Side-chain substitutions in a nanobody against LYR motif-containing protein 2

A tryptophan stands out in the largely helical site that this nanobody faces on LYR motif-containing protein 2 from Panpulmonata. All structures here are computed, as is every judgment of whether a change strengthens, weakens or maintains binding.

Target: MSYKTLKQFILRSEVLKLYRSFLRLSYKVEDKARRKELQYWIRSDFDSNKNHTEEEVIKMAISRGKLSLRELEQTIMIAK

Starting nanobody: QVQLQESGGGLVQAGGSLRLSCAASGNTSSIAGSGWYRQAPGKEREFVASIKRDGTAVYADSVKGRFTISRDNAKNTVYLQMNSLKPEDTAVYYCAVSLSKILFSAGADSYWGQGTQVTVSS

Here is the predicted structure of the unmutated complex.
């Protein structure tokens, strides 16, 4: 993946930070098979979005990702 | 409550194919995701493949390109087409569903089938 501008680099860093937050959260899932499943879904979602280069598309993906992270946190807390 | 019935397991030669089915009954309208898992003797259960209601699917690396998960919403049935089978695919295969509103199968409200044996001989 190529970083064409400073803005694209900053946005890419935000995406990577969000990806790491999802992975960190996944380790709260105690069942190993379910944890691996969740990690495959996380990678799939980020892979499908990583080719976006338009600033507005990337910003919308980040906003949706932050909402999904909060929803996943809630689901994991209910599962406990 | 959701009840799951797996079928389609059996004995097959290496290189062969099998199709597993998982029929769901009961309160199936709440199912958010479905998946297949397997457990070989002496090993921990491992993830194989899962599919969301919209048809998007993910696969474990060890089966990607050989296995295909699919669903028939009208029959509340999930399938696992297993091609190019290898002896290391030998395991009891379990179907599971999640009732979680979140798209991941990590929720507490999961139901599991009793399993179907797949044996791949050399």
């Amino acid at each position: 993946m190529s970083y064409k501008t400073l803005k694209q680099f900053i946005l890419r860093s935000e995406v990577l930070k969000l990806y790491r937050s999802f992975l960190r959260l996944s380790y709260k899932v105690e069942d190993k098979a379910r944890r691996k499943e969740l990690q495959y879904w996380i990678r799939s979602d980020f892979d499908s979005n990583k080719n976006h280069t338009e600033e507005e598309v990337i910003k919308m993906a980040i906003s949706r990702g932050k909402l999904s992270l909060r929803e996943l946190e809630q689901t994991i807390m209910i599962a406990k | 409550q959701v009840q799951l019935q797996e079928s389609g397991g059996g004995l097959v030669q290496a290189g062969g194919s099998l199709r597993l089915s998982c029929a769901a009954s009961g309160n199936t309208s709440s199912i958010a995701g479905s998946g297949w898992y397997r457990q070989a003797p002496g090993k921990e259960r491992e993830f194989v493949a899962s599919i969301k209601r919209d048809g998007t699917a993910v696969y474990a690396d060890s089966v990607k390109g050989r296995f295909t998960i699919s669903r028939d919403n009208a029959k509340n049935t999930v399938y696992l087409q297993m091609n190019s089978l290898k002896p290391e695919d030998t395991a009891v295969y379990y179907c599971a569903v999640s009732l979680s509103k979140i798209l991941f199968s990590a929720g507490a409200d999961s139901y599991w089938g009793q399993g179907t044996q797949v044996t791949v001989s050399s």

Numbering is sequential along each chain, with no antibody scheme applied. Each trial modifies the template, meaning the best design so far. Substitutions are always in the nanobody, and the residues they contact are the target's.

Trial 1 combines K52V in CDR2 with I102N and F104G in CDR3. K52 lies against the target's tryptophan, W41, while I102 meets E71 and L72, and F104 meets L38 and L72. Computed binding goes down sharply, and the variant cannot be placed reliably. The loss of nonpolar bulk in both loops is a likely cause.

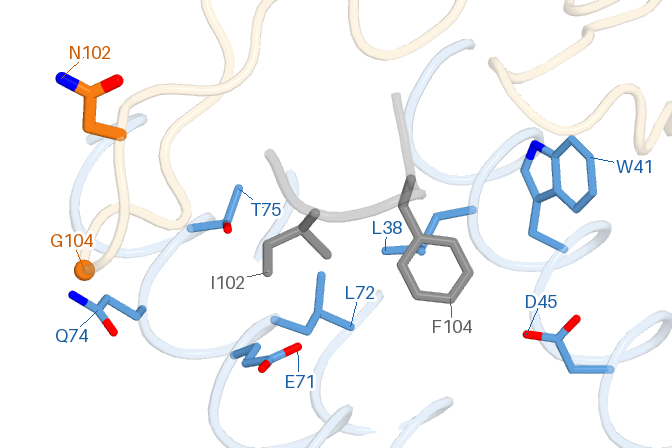
F104G and I102N on the template's pose near target L38, E71 and L72, with old side chains gray, new ones orange and target residues blue. In every panel, a dashed line is a polar contact in that particular model; the text follows the consensus of the predictions, so the two can differ.

Trial 2 makes V58L and S105H. In CDR2, V58 rests against target Y40 and W41; in CDR3, S105 hydrogen-bonds to E37 and, through the backbone, to R34. The pair is predicted to be severely damaging. No dependable pose emerges, and either larger side chain might crowd its neighbors.

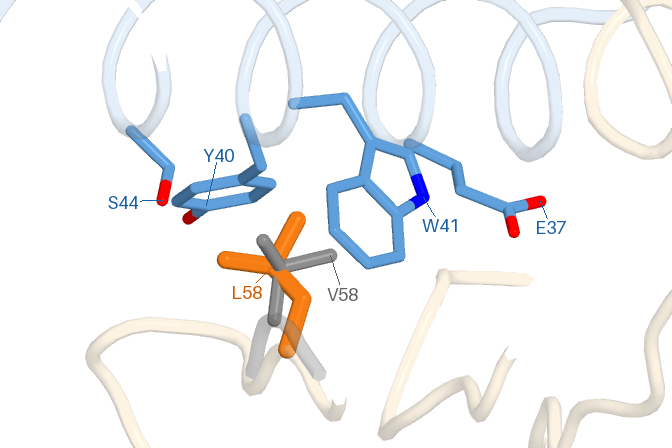
V58L beside target Y40 and W41.

Trial 3 tests I102V and S110L in CDR3, where I102 contacts target E71 and L72, and S110 hydrogen-bonds to R34. The substitutions are predicted to be tolerated, and the template stays. V102 retains only E71, and L110 has no lasting partner. Nanobody L103 takes over L38 and L72 as F104 turns to E37, which may compensate.

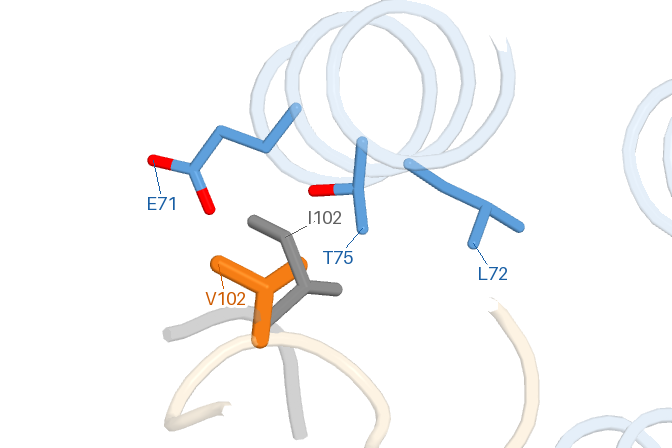
I102V beside target E71, L72 and T75.

Trial 4 brings together S50L, I102Y and S105P. S50, in CDR2, hydrogen-bonds to target E37 and W41; I102 contacts E71 and L72, and S105 bonds to R34 and E37. The modelled interface deteriorates. L50 touches the same partners without hydrogen bonds, Y102 and P105 only graze the target, and nanobody T56 and V58 lose W41. The missing hydroxyls and loosened hold on the tryptophan could both contribute.

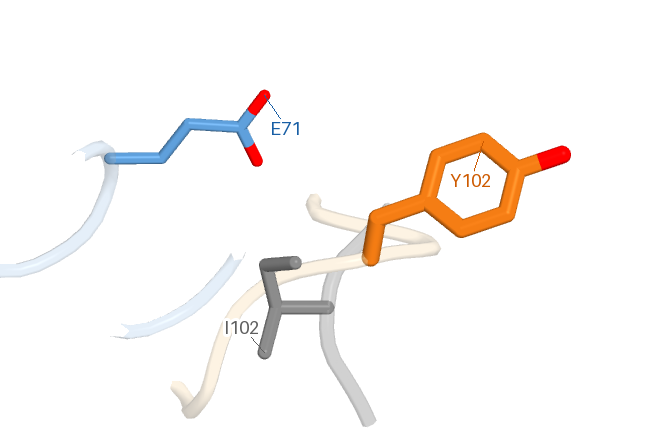
I102Y near target E71, with the old nanobody laid onto the new pose.

Trial 5 introduces K52F, A96D and V97W. K52 contacts target W41, whereas A96 and V97, at the base of CDR3, have no regular partner. The variant is inferior by the score. Although D96 forms a salt bridge with R34, F52 scarcely reaches W41, W97 finds no partner, and nanobody F104 loses L72. The lost packing may outweigh the new charge pair.

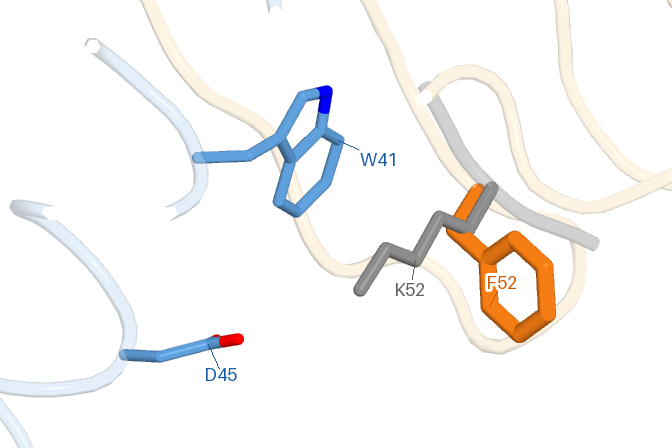
K52F near target W41 and D45.

Trial 6 makes K52R, Y59R and L103Y. K52 lies against target W41, Y59 in CDR2 brushes Y40, and L103 in CDR3 has no persistent contact. Computed binding goes up, and this variant becomes the template. R52 keeps W41 and adds a salt bridge to target D45. Y103 settles against F22, L38, W41 and L72 and hydrogen-bonds to the same aspartate. R59 remains peripheral, and framework R45 loses its salt bridge to target D31. Arginine's reach and tyrosine's hydroxyl-tipped ring both seem suited to a greasy patch bordered by an acid, though their effects are not separated.

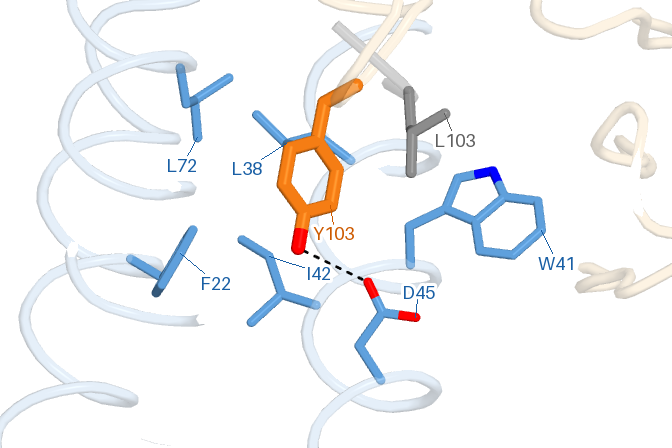
L103Y among target F22, L38, W41, D45 and L72.

Trial 7 pairs A57F with V58K in CDR2. A57 only skims target W41, while V58 sits against both Y40 and W41. The pair is predicted to destabilize the complex strongly. F57 remains marginal, and K58 keeps W41 but trades Y40 for contact and a hydrogen bond with S44. A long, charged side chain probably fits this aromatic surface less well than compact valine.

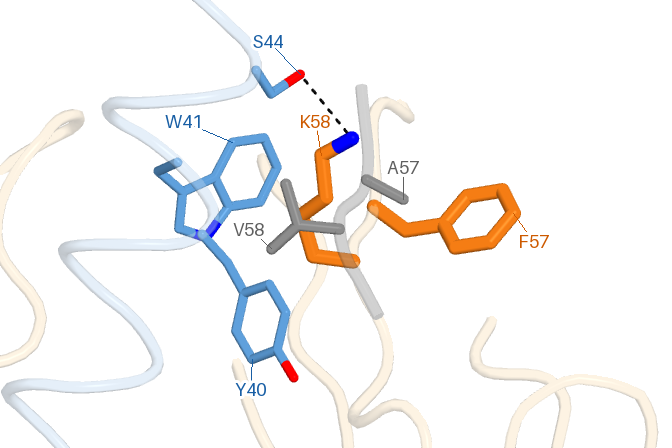
V58K and A57F near target Y40, W41 and S44.

Trial 8 tests R52V and S105V. R52 contacts target W41 and pairs with D45, and S105 in this template only brushes E37. Computed binding goes down. V52 retains W41 but cannot form the salt bridge, a plausible source of the decline. V105 gains packing and a backbone hydrogen bond at E37, while other nanobody residues lose target A33, E71 and A79.

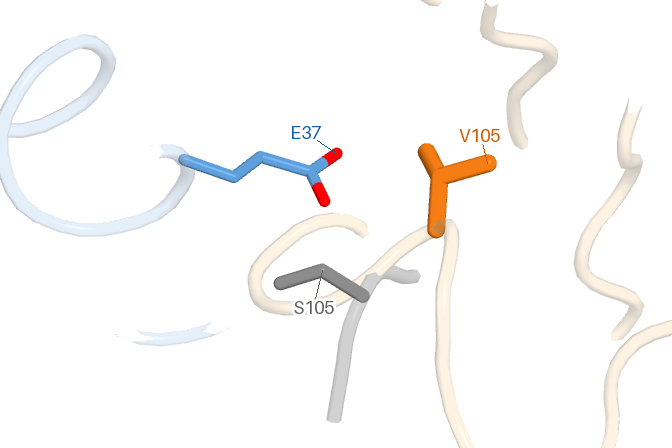
S105V beside target E37, with the old nanobody laid onto the new pose.

Trial 9 introduces A106L and G107L in CDR3, where A106 has no consistent partner and G107 grazes target R34. The modelled interface is about as good as before, so the template is retained. L106 lies against R34 and E37, with a backbone hydrogen bond to R34, and L107 reaches V29, T75 and I76. Nanobody A108 loses A79, but the contacts do not readily explain why so much new packing yields nothing.

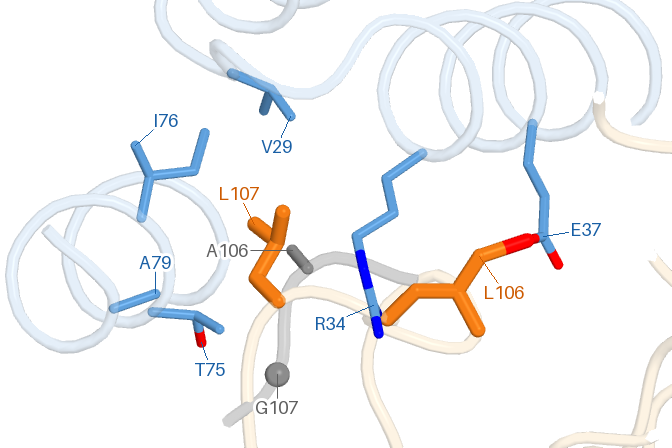
A106L and G107L near target V29, R34, E37, T75 and I76, with the old nanobody laid onto the new pose.

Trial 10 combines T56S and A57T in CDR2 with S100R in CDR3. T56 rests on target W41, A57 skims it, and S100 skims T75. These substitutions are predicted to be neutral and are not kept. S56 preserves the W41 contact, T57 stays marginal, and R100 lies along T75. The methyl group of T56 appears dispensable.

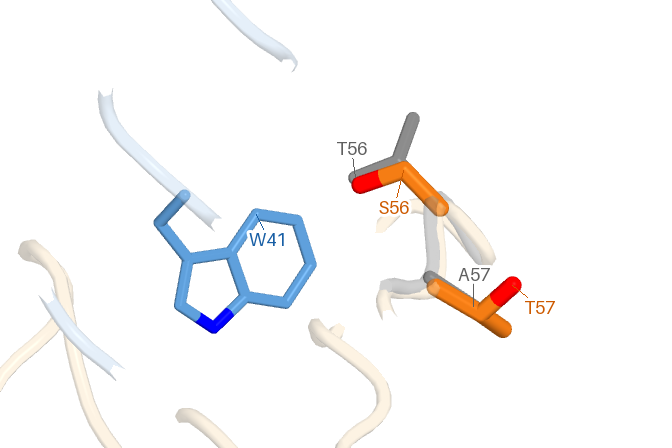
T56S and A57T beside target W41.

Trial 11 makes S50H and Y103E. S50 hydrogen-bonds to target E37 and W41, and Y103 spans F22, L38, W41 and L72 while bonding to D45. The pair is predicted to be damaging. H50 keeps both hydrogen bonds and adds packing, whereas E103 holds no stable contact. Glutamate is the likelier cause, since it removes the ring and brings a negative charge to a position that faced an aspartate.

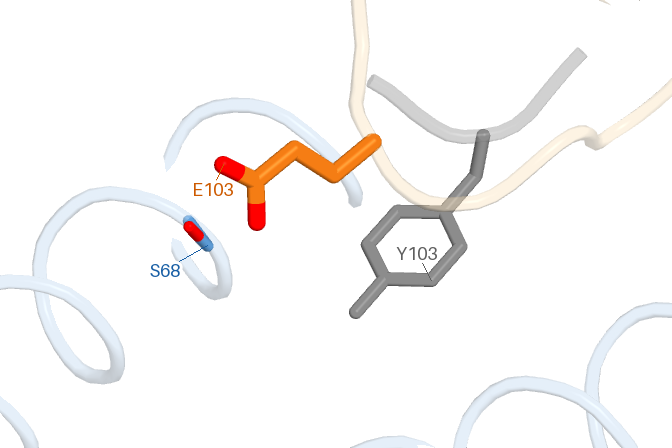
Y103E near target S68, with the old nanobody laid onto the new pose.

Trial 12 tests T56S, S100R and S105T. T56 contacts target W41, while S100 and S105 lightly touch T75 and E37, respectively. Computed binding is essentially unchanged, and the template stands. S56 again keeps W41, R100 has no lasting partner, and T105 hydrogen-bonds to E37 through both side chain and backbone. Lost contacts with target E71 and A79 may cancel that gain.

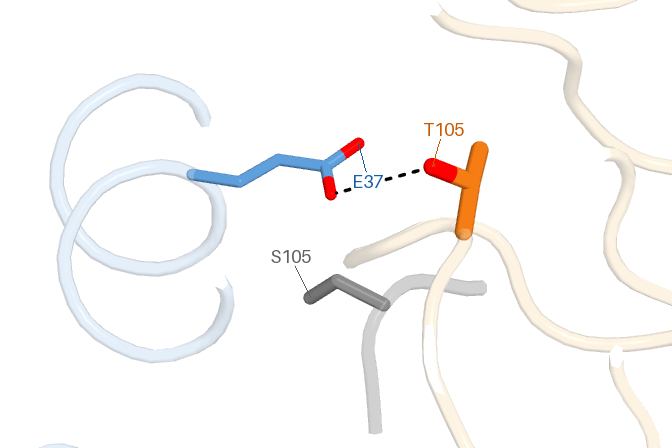
S105T beside target E37, with the old nanobody laid onto the new pose.

Trial 13 pairs S50F with V58L. S50 bonds to target E37 and W41, and V58 lies against Y40 and W41. The variant is far inferior by the score, with no trustworthy pose. Phenylalanine cannot supply serine's hydrogen bonds, and both replacements add bulk around W41. V58L has now appeared in two variants that lose their pose, which suggests little spare room, although it is not tested alone.

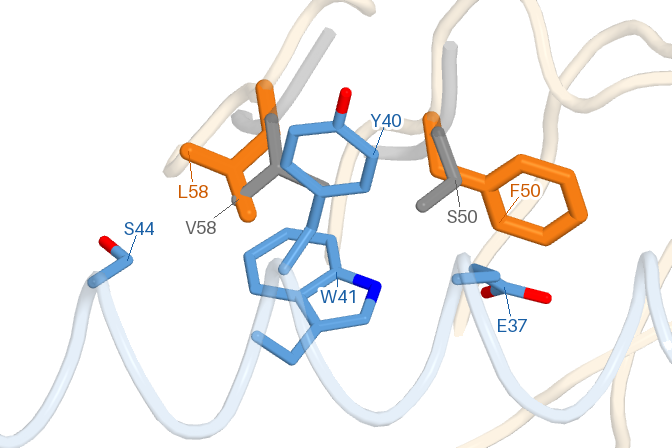
V58L and S50F near target E37, Y40 and W41.

Trial 14 introduces G33L in CDR1 and F104M in CDR3. G33 has no regular contact, and F104 now lies against target E37. The pair is predicted to stabilize the complex and is carried forward. L33 reaches W41, and M104 keeps E37 while adding a backbone hydrogen bond to it. Framework Y37 gains packing with target R34 and E37. In CDR3, I102 now meets L38, W41 and L72, and Y103 faces V29, R34, E37 and L38, while contacts with E71 and A79 lapse. Leucine may fill a gap beside the tryptophan, and flexible methionine may let the loop resettle.

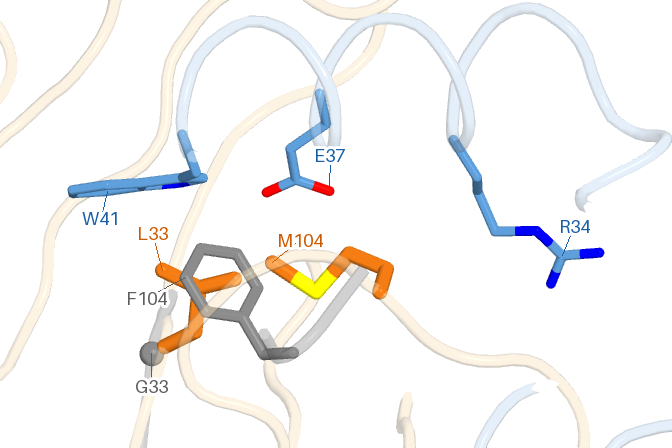
F104M and G33L near target R34, E37 and W41, with the old nanobody laid onto the new pose.

Trial 15 makes I51L in CDR2 and S105Q. I51 only grazes target W41, and S105 now grazes T75. The modelled interface deteriorates. L51 remains marginal and Q105 rests against T75, but framework Y37 loses its packing with target R34 and E37, and nanobody I102 loses L38. The cost may therefore be indirect, through disturbance of the newly gained contacts.

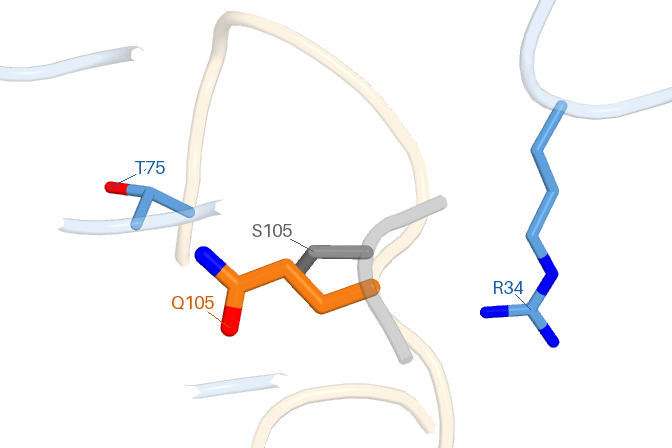
S105Q near target R34 and T75.

Trial 16 tests A57T and Y103R. A57 skims target W41, and Y103 lies among V29, R34, E37 and L38. The change is predicted to destabilize the complex. T57 stays peripheral, and R103 forms a salt bridge with E37 but gives up the other partners. Packing by nanobody Y37 and I102 also diminishes. Because A57T was part of a neutral trial, the lost ring is the more likely cause.

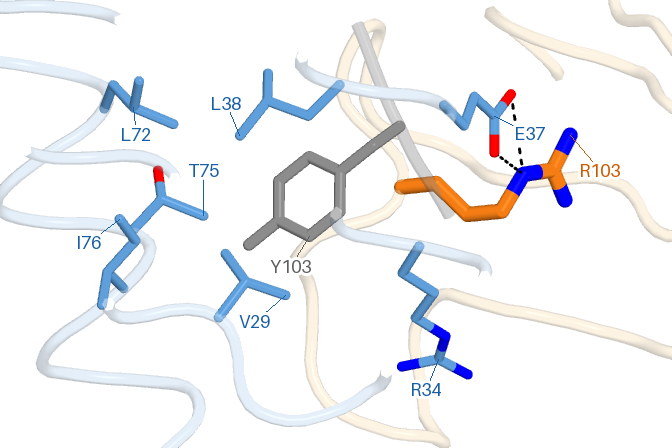
Y103R among target V29, R34, E37 and L38.

Trial 17 applies I102Y and S105P. Here I102 contacts target L38, W41 and L72, and S105 lightly touches T75. The pair is predicted to be advantageous and enters the template. Y102 lies against F22, L38, S68 and L72, P105 meets T75, and nanobody Y103 extends to I76. The new ring covers much of the patch that Y103 occupied earlier, and proline may stiffen the loop. Both substitutions were in the inferior variant of trial 4, so the difference may reflect S50L there or the changes adopted since.

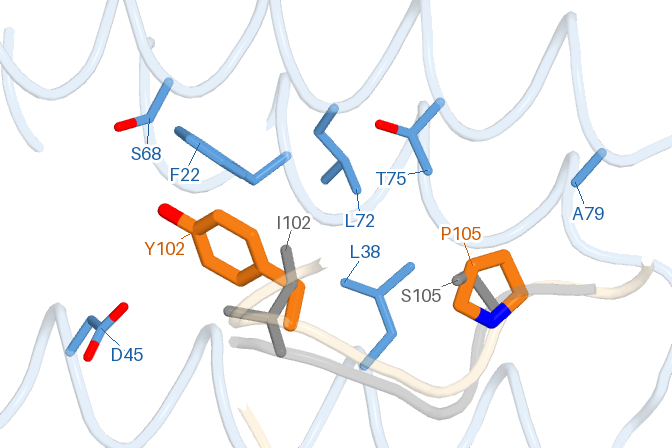
I102Y and S105P near target F22, L38, S68, L72 and T75.

Trial 18 makes Y102Q and Y103K. Y102 covers target F22, L38, S68 and L72, and Y103 covers V29, R34, E37, L38, L72 and I76. Computed binding goes down. The pose shifts, Q102 contacts only E71 and L72, and K103 has no enduring partner. Nanobody M104 and P105 pick up some packing, but M104 loses its backbone hydrogen bonds to R34 and E37. Flexible polar side chains seem poor replacements for rings on this largely nonpolar surface.

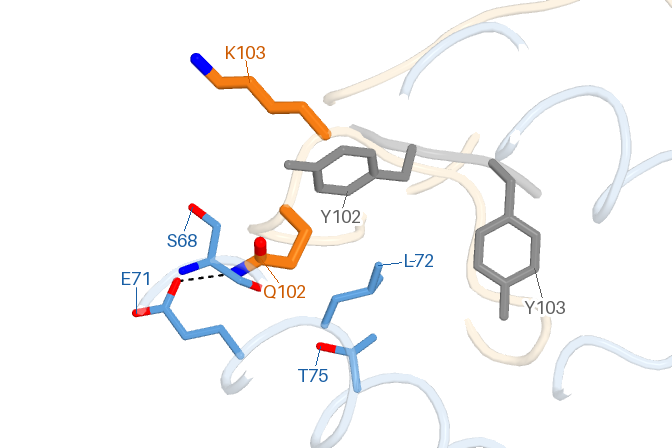
Y102Q and Y103K near target S68, E71, L72 and T75, with the old nanobody laid onto the new pose.

The best design overall comes from trial 17 and carries G33L, K52R, Y59R, I102Y, L103Y, F104M and S105P. Its predicted binding is far better than that of the starting nanobody, and its interface is modelled with confidence.

Final nanobody: QVQLQESGGGLVQAGGSLRLSCAASGNTSSIALSGWYRQAPGKEREFVASIRRDGTAVRADSVKGRFTISRDNAKNTVYLQMNSLKPEDTAVYYCAVSLSKYYMPAGADSYWGQGTQVTVSS

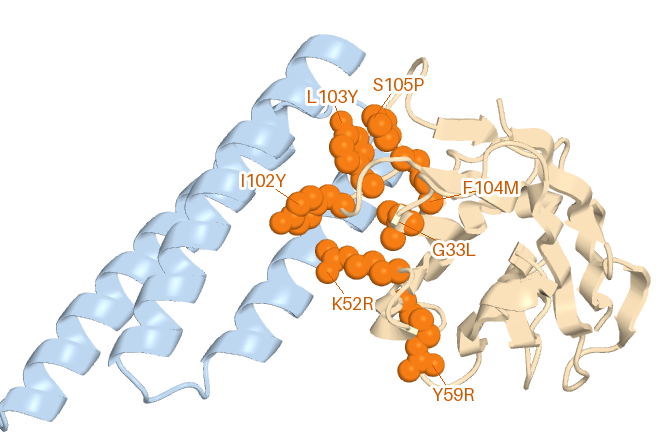
The final complex, with the target pale blue, the nanobody pale orange and side chains that differ from the start as orange spheres.

The predictions favor a binder that encloses target W41 closely. On the nanobody, this means leucine at 33, a small residue at 56, compact valine at 58, serine at 50 to hydrogen-bond with W41 and E37, and arginine at 52 to lie against the ring and pair with target D45. Framework Y37, F47, A60 and D61 together hold target A33, R34, E37 and Y40, while framework R45 pairs with target D31. In CDR3, the predictions favor tyrosines at 102 and 103 to cover the nonpolar surface of target F22, V29, L38, L72 and I76, followed by methionine and proline, with position 104 making backbone hydrogen bonds to R34 and E37.

Because substitutions were made in groups, individual preferences remain inferences. The predictions argue against larger residues at nanobody positions 50 and 58, charged residues at 103, and stripping nonpolar bulk from 102 and 104. Extra contacts from 100, 106 and 107 bring no evident benefit, and a new salt bridge does not appear to repay the loss of aromatic packing.